# Editing a nanobody against a heavy metal transport/detoxification protein

Target, from Propionibacteriaceae: MKSKYVVTGMTCGHCVNHVTEEVSALPGVRKVKVKLDDGSMAITSAEPIDFDAIKAAVTEAGEDYQVQPA

Starting nanobody, numbered sequentially rather than by an antibody scheme: QVQLVESGGGSVQAGGSLRLSCAASGKTYSINSYGWFRQAPGKEREGVAALNRRGTRTYYADSVKGRFTVSLDNAKNTVYLQMNSLKPEDTALYYCAARVFYNYDLDEEEDYDYWGQGTQVTVSA

All structures and binding outcomes here are computed predictions, and none comes from an experiment.

## The three binding loops

Q: The binder's Arg54, in CDR2, grazes target Glu21, and Phe101, in CDR3, rests against target Lys33. Does Arg54Lys + Phe101Glu cost any binding?

A: Yes, a large loss is predicted, with no reliable placement on the target. Glutamate might pair with a lysine, but it lacks a ring to support the lysine's hydrocarbon stem. Either edit could be responsible.

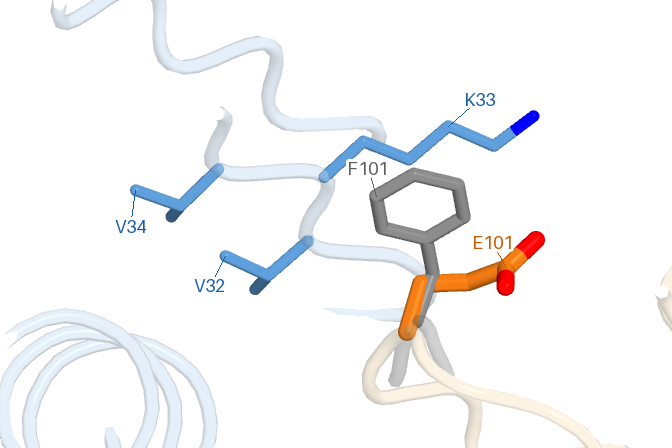
Phe101Glu, laid onto the earlier pose near target Val32, Lys33 and Val34, with the old side chain gray, the new one orange and target residues blue. These views use one predicted model apiece and draw its polar contacts as dashes; the text goes by what most predictions agree on, which may be fewer bonds.

Q: The binder's Asp105 forms a salt bridge with target Arg30. How does Phe101Glu + Asp105Trp rate?

A: Very harmful, most likely: no convincing complex is predicted. Phe101Glu recurs, which makes it a suspect, but tryptophan also removes the charge facing Arg30.

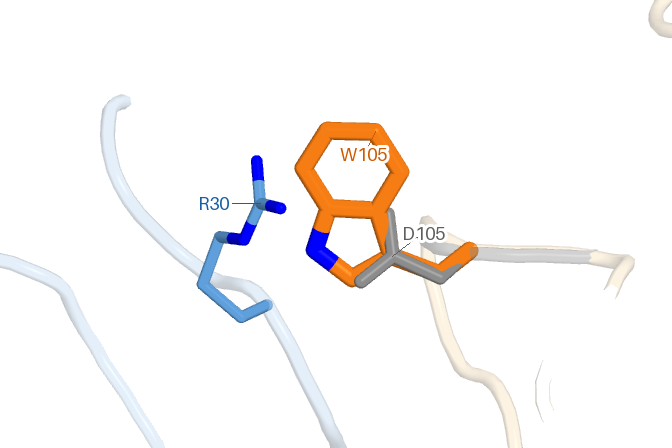
Asp105Trp, laid onto the earlier pose beside target Arg30.

Q: Tyr29, in CDR1, lies against Gly13 in the target's helix and makes a backbone hydrogen bond to target Asn17. Will the target be bound less tightly after Tyr29Phe?

A: No, more tightly, by prediction, and this becomes the baseline. Phe29 keeps both interactions. Glycine leaves a bare surface for a ring to cover, and the hydroxyl seems unnecessary, though the contacts do not explain the gain.

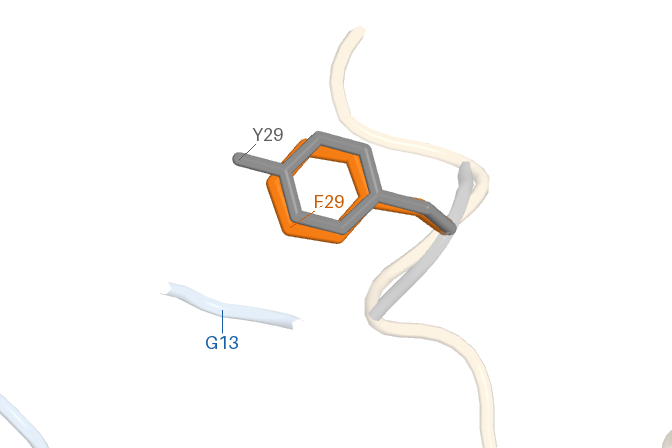
Tyr29Phe beside target Gly13.

Q: The binder's Tyr102 nestles against target Ser24, Arg30, Lys31 and Val32, with a backbone-to-backbone hydrogen bond to Val32. How should Tyr102Leu rank against the baseline?

A: Far below it, with no dependable pose predicted. Leucine is hydrophobic but smaller and branched, so this spot between helix and strand probably needs a broad, flat ring.

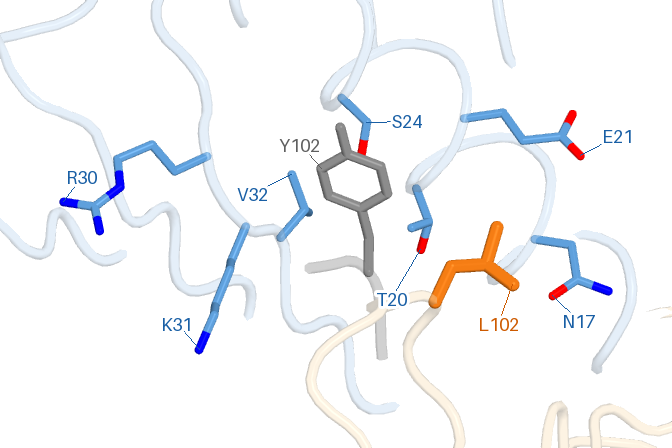
Tyr102Leu among target Ser24, Arg30, Lys31 and Val32.

Q: Asn32, in CDR1, brushes target Thr20, while Glu108, in CDR3, pairs with target Lys31. Does Asn32Arg + Glu108Ser cost any binding?

A: Yes, heavily, as modelled, and the binder finds no clear position. Serine gives up a salt bridge, and arginine may crowd the helix. Their effects cannot be separated.

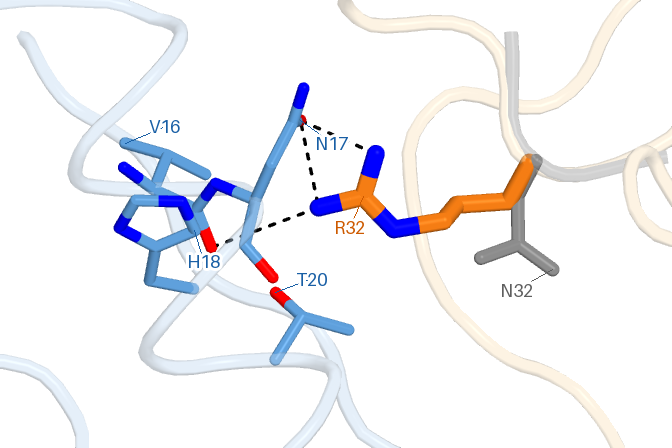
Asn32Arg near target Asn17 and Thr20.

## The aromatic pair in CDR3 and its surroundings

Q: The binder's Phe101 meets target Lys33, and Tyr102 lies between the target's helix and strand. How does Phe101Tyr + Tyr102Phe rate?

A: Beneficial, according to the prediction, and both edits enter the baseline. Tyr101 stays against Lys33, while Phe102 retains the old contacts and also reaches target Val29. A hydroxyl may suit the lysine's polar surroundings better than the site near the valines, but neither edit is tested alone.

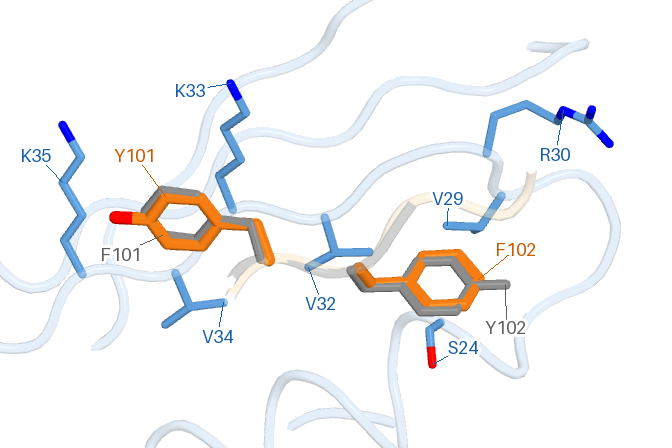
Phe101Tyr + Tyr102Phe near target Ser24, Val29, Val32 and Lys33.

Q: The binder's Tyr101 leans on target Lys33, and Glu108 pairs with target Lys31. Will Tyr101Leu + Glu108Thr loosen binding?

A: Yes, greatly, in the prediction, which yields no trustworthy complex. A ring and a negative charge disappear together, and either loss could matter on this lysine-rich strand.

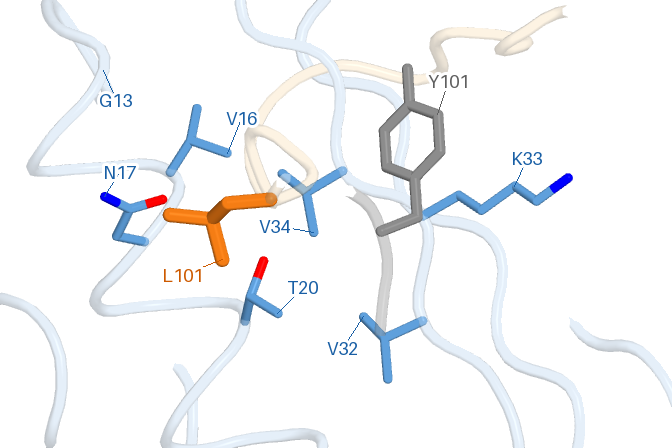
Tyr101Leu, laid onto the earlier pose near target Val32, Lys33 and Val34.

Q: The binder's Asn32 only skims target Thr20. Where should Asn32Ile rank?

A: Below the baseline in predicted binding. Isoleucine skims Thr20 too, so the contacts offer no explanation. Asparagine may help shape CDR1 or suit a partly wet edge.

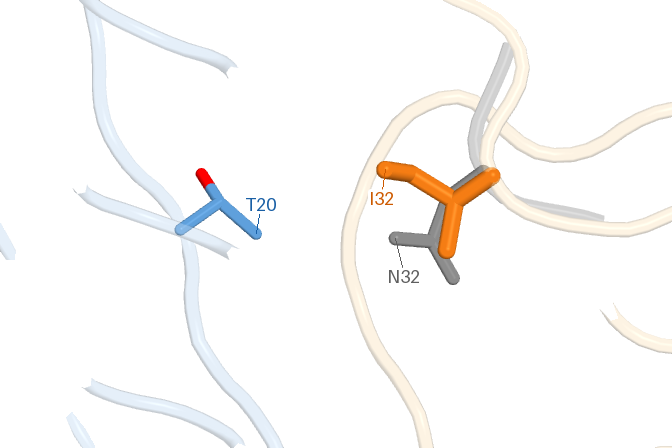
Asn32Ile beside target Thr20.

Q: The binder's Phe102 touches target Ser24 and Val29 through Val32, and Asp111 pairs with target Lys31. Does Phe102Tyr + Asp111Glu cost any binding?

A: Yes, the predicted cost is large. Tyr102 loses the Val29 contact, while Glu111 bridges to both Lys31 and Lys33, so extra salt bridges do not guarantee a better design. The restored hydroxyl or the longer acid could be the cause.

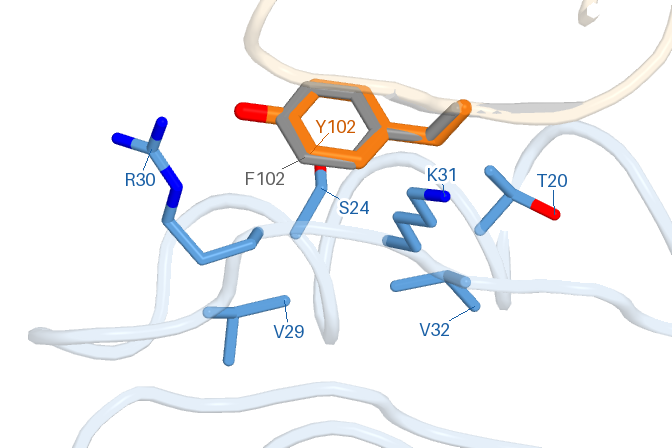
Phe102Tyr among target Ser24, Val29, Arg30, Lys31 and Val32.

Q: Ser30, in CDR1, lightly contacts target Asn17, and Asn103, in CDR3, sits against target Lys31. How does Ser30Ala + Asn103Gly rate?

A: Very harmful, most likely, as no firm binding arrangement is predicted. Glycine removes a contacting side chain and may loosen CDR3, though the loss of serine's hydroxyl could contribute.

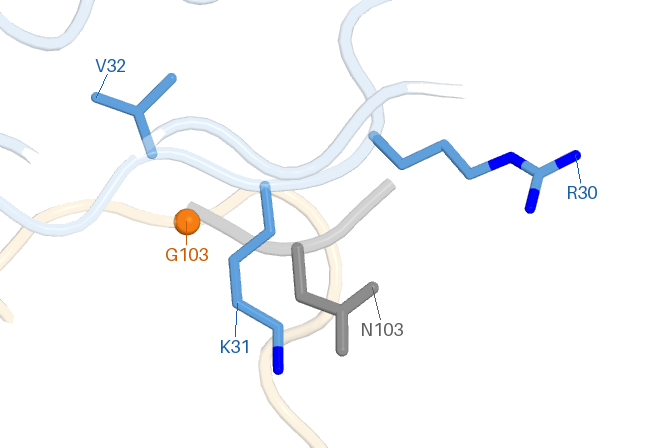
Asn103Gly near target Arg30, Lys31 and Val32.

## The acidic stretch of CDR3 and its neighbors

Q: The binder's Asp111 forms a salt bridge with target Lys31. Will the target be bound less tightly after Asp111Trp?

A: Yes, much less tightly, by prediction, and the pose becomes uncertain. This lone edit suggests that a bulky, neutral ring cannot replace a compact acid beside the lysines.

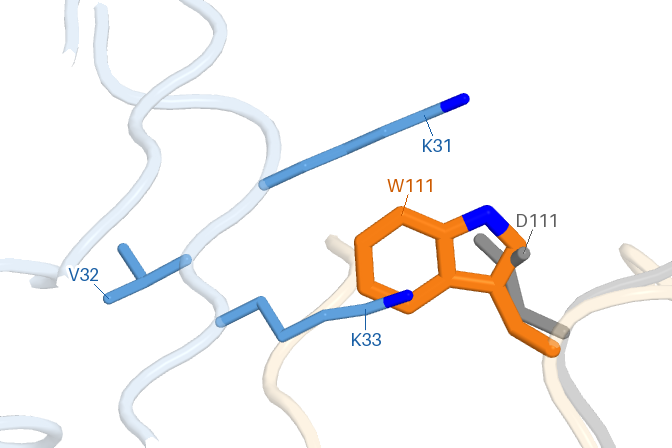
Asp111Trp near target Lys31, Val32 and Lys33.

Q: The binder's Tyr101 contacts target Lys33, and Asp111 pairs with target Lys31. Where should Tyr101Asn + Asp111Glu rank?

A: Far below the baseline, with no credible complex computed. Every variant lacking a ring at 101 has fared badly, but always alongside another edit. Glu111 has also appeared in a poor variant before, so both remain suspects.

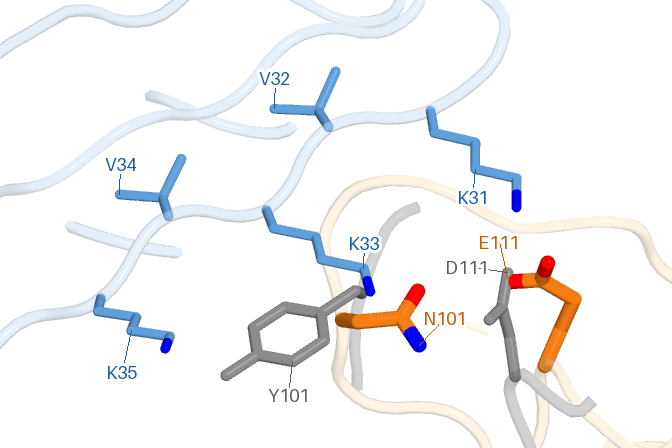
Tyr101Asn + Asp111Glu, laid onto the earlier pose along target Lys31 through Lys35.

Q: The binder's Asn103 touches target Lys31, and Asp105 pairs with target Arg30. Does Asn103Glu + Asp105Pro cost any binding?

A: Yes, a great deal is predicted to be lost, and the binder has no settled placement. Net charge is preserved, but the acid moves. Proline may also distort the loop beside the binder's Tyr104, whose backbone bonds to that of Arg30.

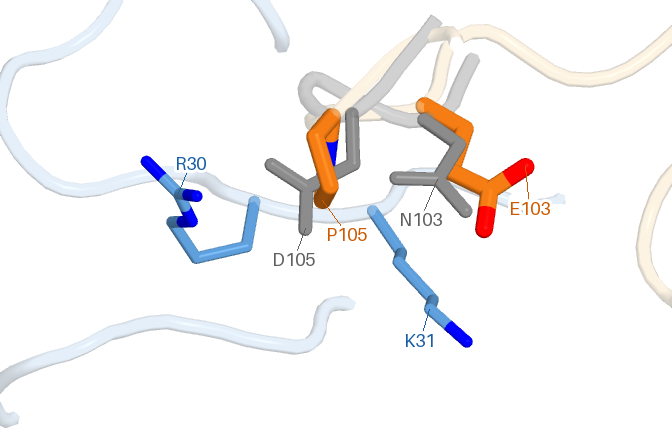
Asn103Glu + Asp105Pro, laid onto the earlier pose beside target Arg30 and Lys31.

Q: Thr56, in CDR2, has no lasting target contact, while Glu108 pairs with target Lys31. How does Thr56Asp + Glu108Asp rate?

A: Beneficial, as modelled, and both edits join the baseline. Asp108 keeps the salt bridge, and Asp56 still makes no regular contact. The shorter acid may hold Lys31 with less flexibility, or the added charge may attract the basic strand from afar. Neither edit can claim the gain alone.

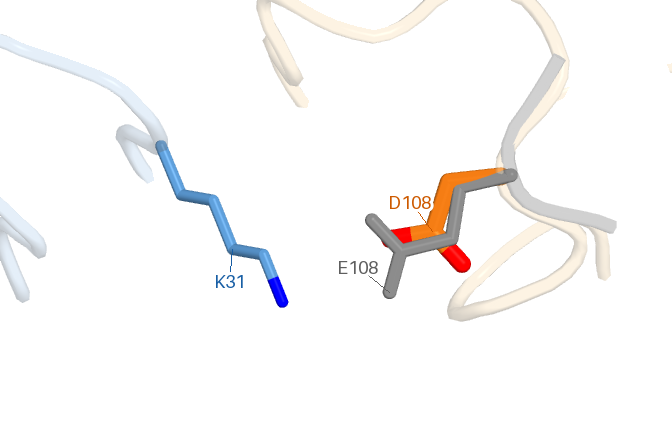
Glu108Asp beside target Lys31.

Q: In this baseline, the binder's Glu110 pairs with target Lys31, and Asp111 with target Lys33. Will Glu110Phe loosen binding?

A: Yes, weaker binding is expected. Phe110 finds no stable contact, and Asp111 loses its bridge to Lys33 as well. The acids seem to work as a network.

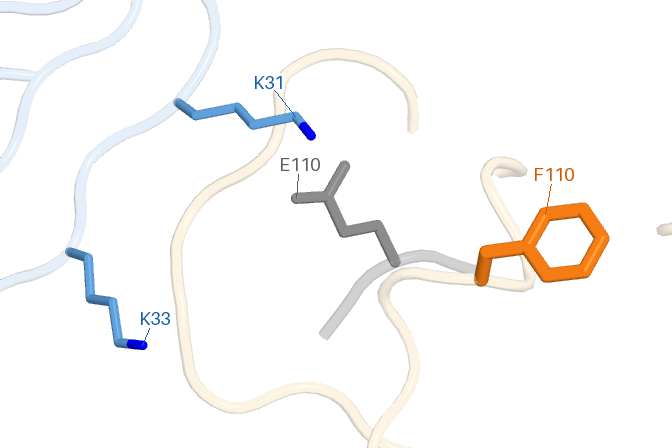
Glu110Phe near target Lys31 and Lys33.

## CDR1 and its link to the acidic stretch

Q: The binder's Asn32 still grazes target Thr20. Where should Asn32Ile rank against the current baseline?

A: Far below it in the prediction, a larger drop than before. Ile32 brushes target Asn17 instead. In CDR3, Glu110 loses its bridge to target Lys31 while Asp111 gains one, suggesting that a marginal residue can influence how the whole binder sits.

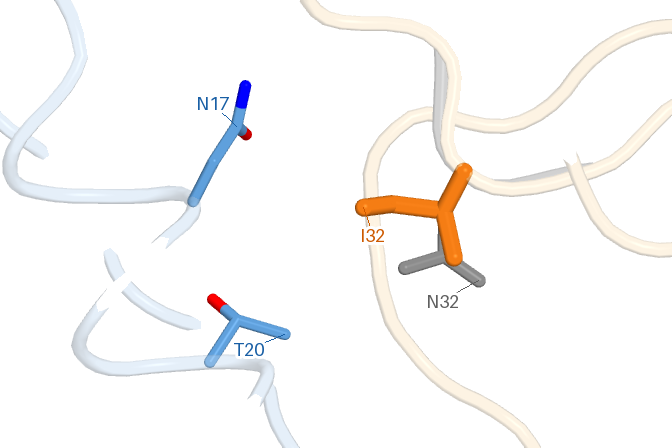
Asn32Ile near target Asn17 and Thr20.

Q: With the binder's Asn32 near target Thr20 and Asp111 paired with target Lys33, does Asn32Ile + Asp111Trp cost any binding?

A: Yes, the computed loss is large, and no reliable pose emerges. Each edit was unfavorable alone, and combining them rescues neither.

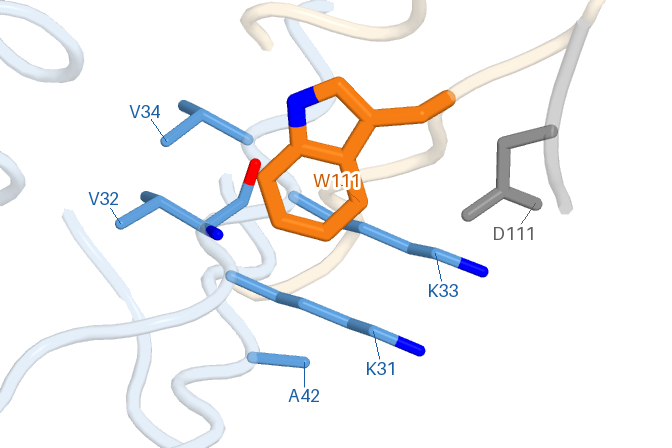
Asp111Trp, laid onto the earlier pose near target Lys31, Val32 and Lys33.

## What the target wants

The best design carries Tyr29Phe + Thr56Asp + Phe101Tyr + Tyr102Phe + Glu108Asp. It ranks far above the start in predicted binding, and its interface is modelled with confidence.

Final sequence: QVQLVESGGGSVQAGGSLRLSCAASGKTFSINSYGWFRQAPGKEREGVAALNRRGDRTYYADSVKGRFTVSLDNAKNTVYLQMNSLKPEDTALYYCAARVYFNYDLDDEEDYDYWGQGTQVTVSA

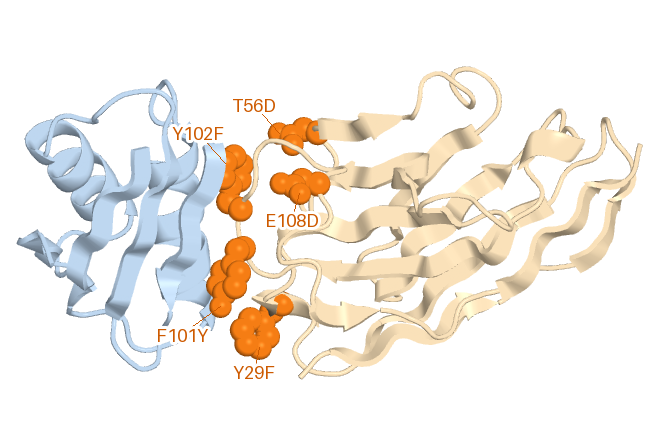
The final complex, with the target pale blue, the binder pale orange and side chains that differ from the start as orange spheres.

The predictions favor aromatic rings at three binder positions: Phe29 over target Gly13, Tyr101 against target Lys33, and Phe102 between target Ser24 and the strand from Arg30 to Val32. The backbones of the binder's Phe102 and Tyr104 bond to that strand, with Asn103 between them touching target Lys31.

Around this core, they favor acids facing the target's positive charges: Asp105 at Arg30, Asp108 and Glu110 at Lys31, and Asp111 at Lys33. The binder's Arg54 supplies the opposite pairing with target Glu21.

Lone edits argue against leucine at binder position 102, isoleucine at 32, and aromatic rings in place of the acids at 110 and 111. Paired edits, less decisively, argue against removing the ring at 101, neutralizing 105 or 108, lengthening 111, or putting glycine at 103. The predicted gains come from small changes that keep the rings and charges in place.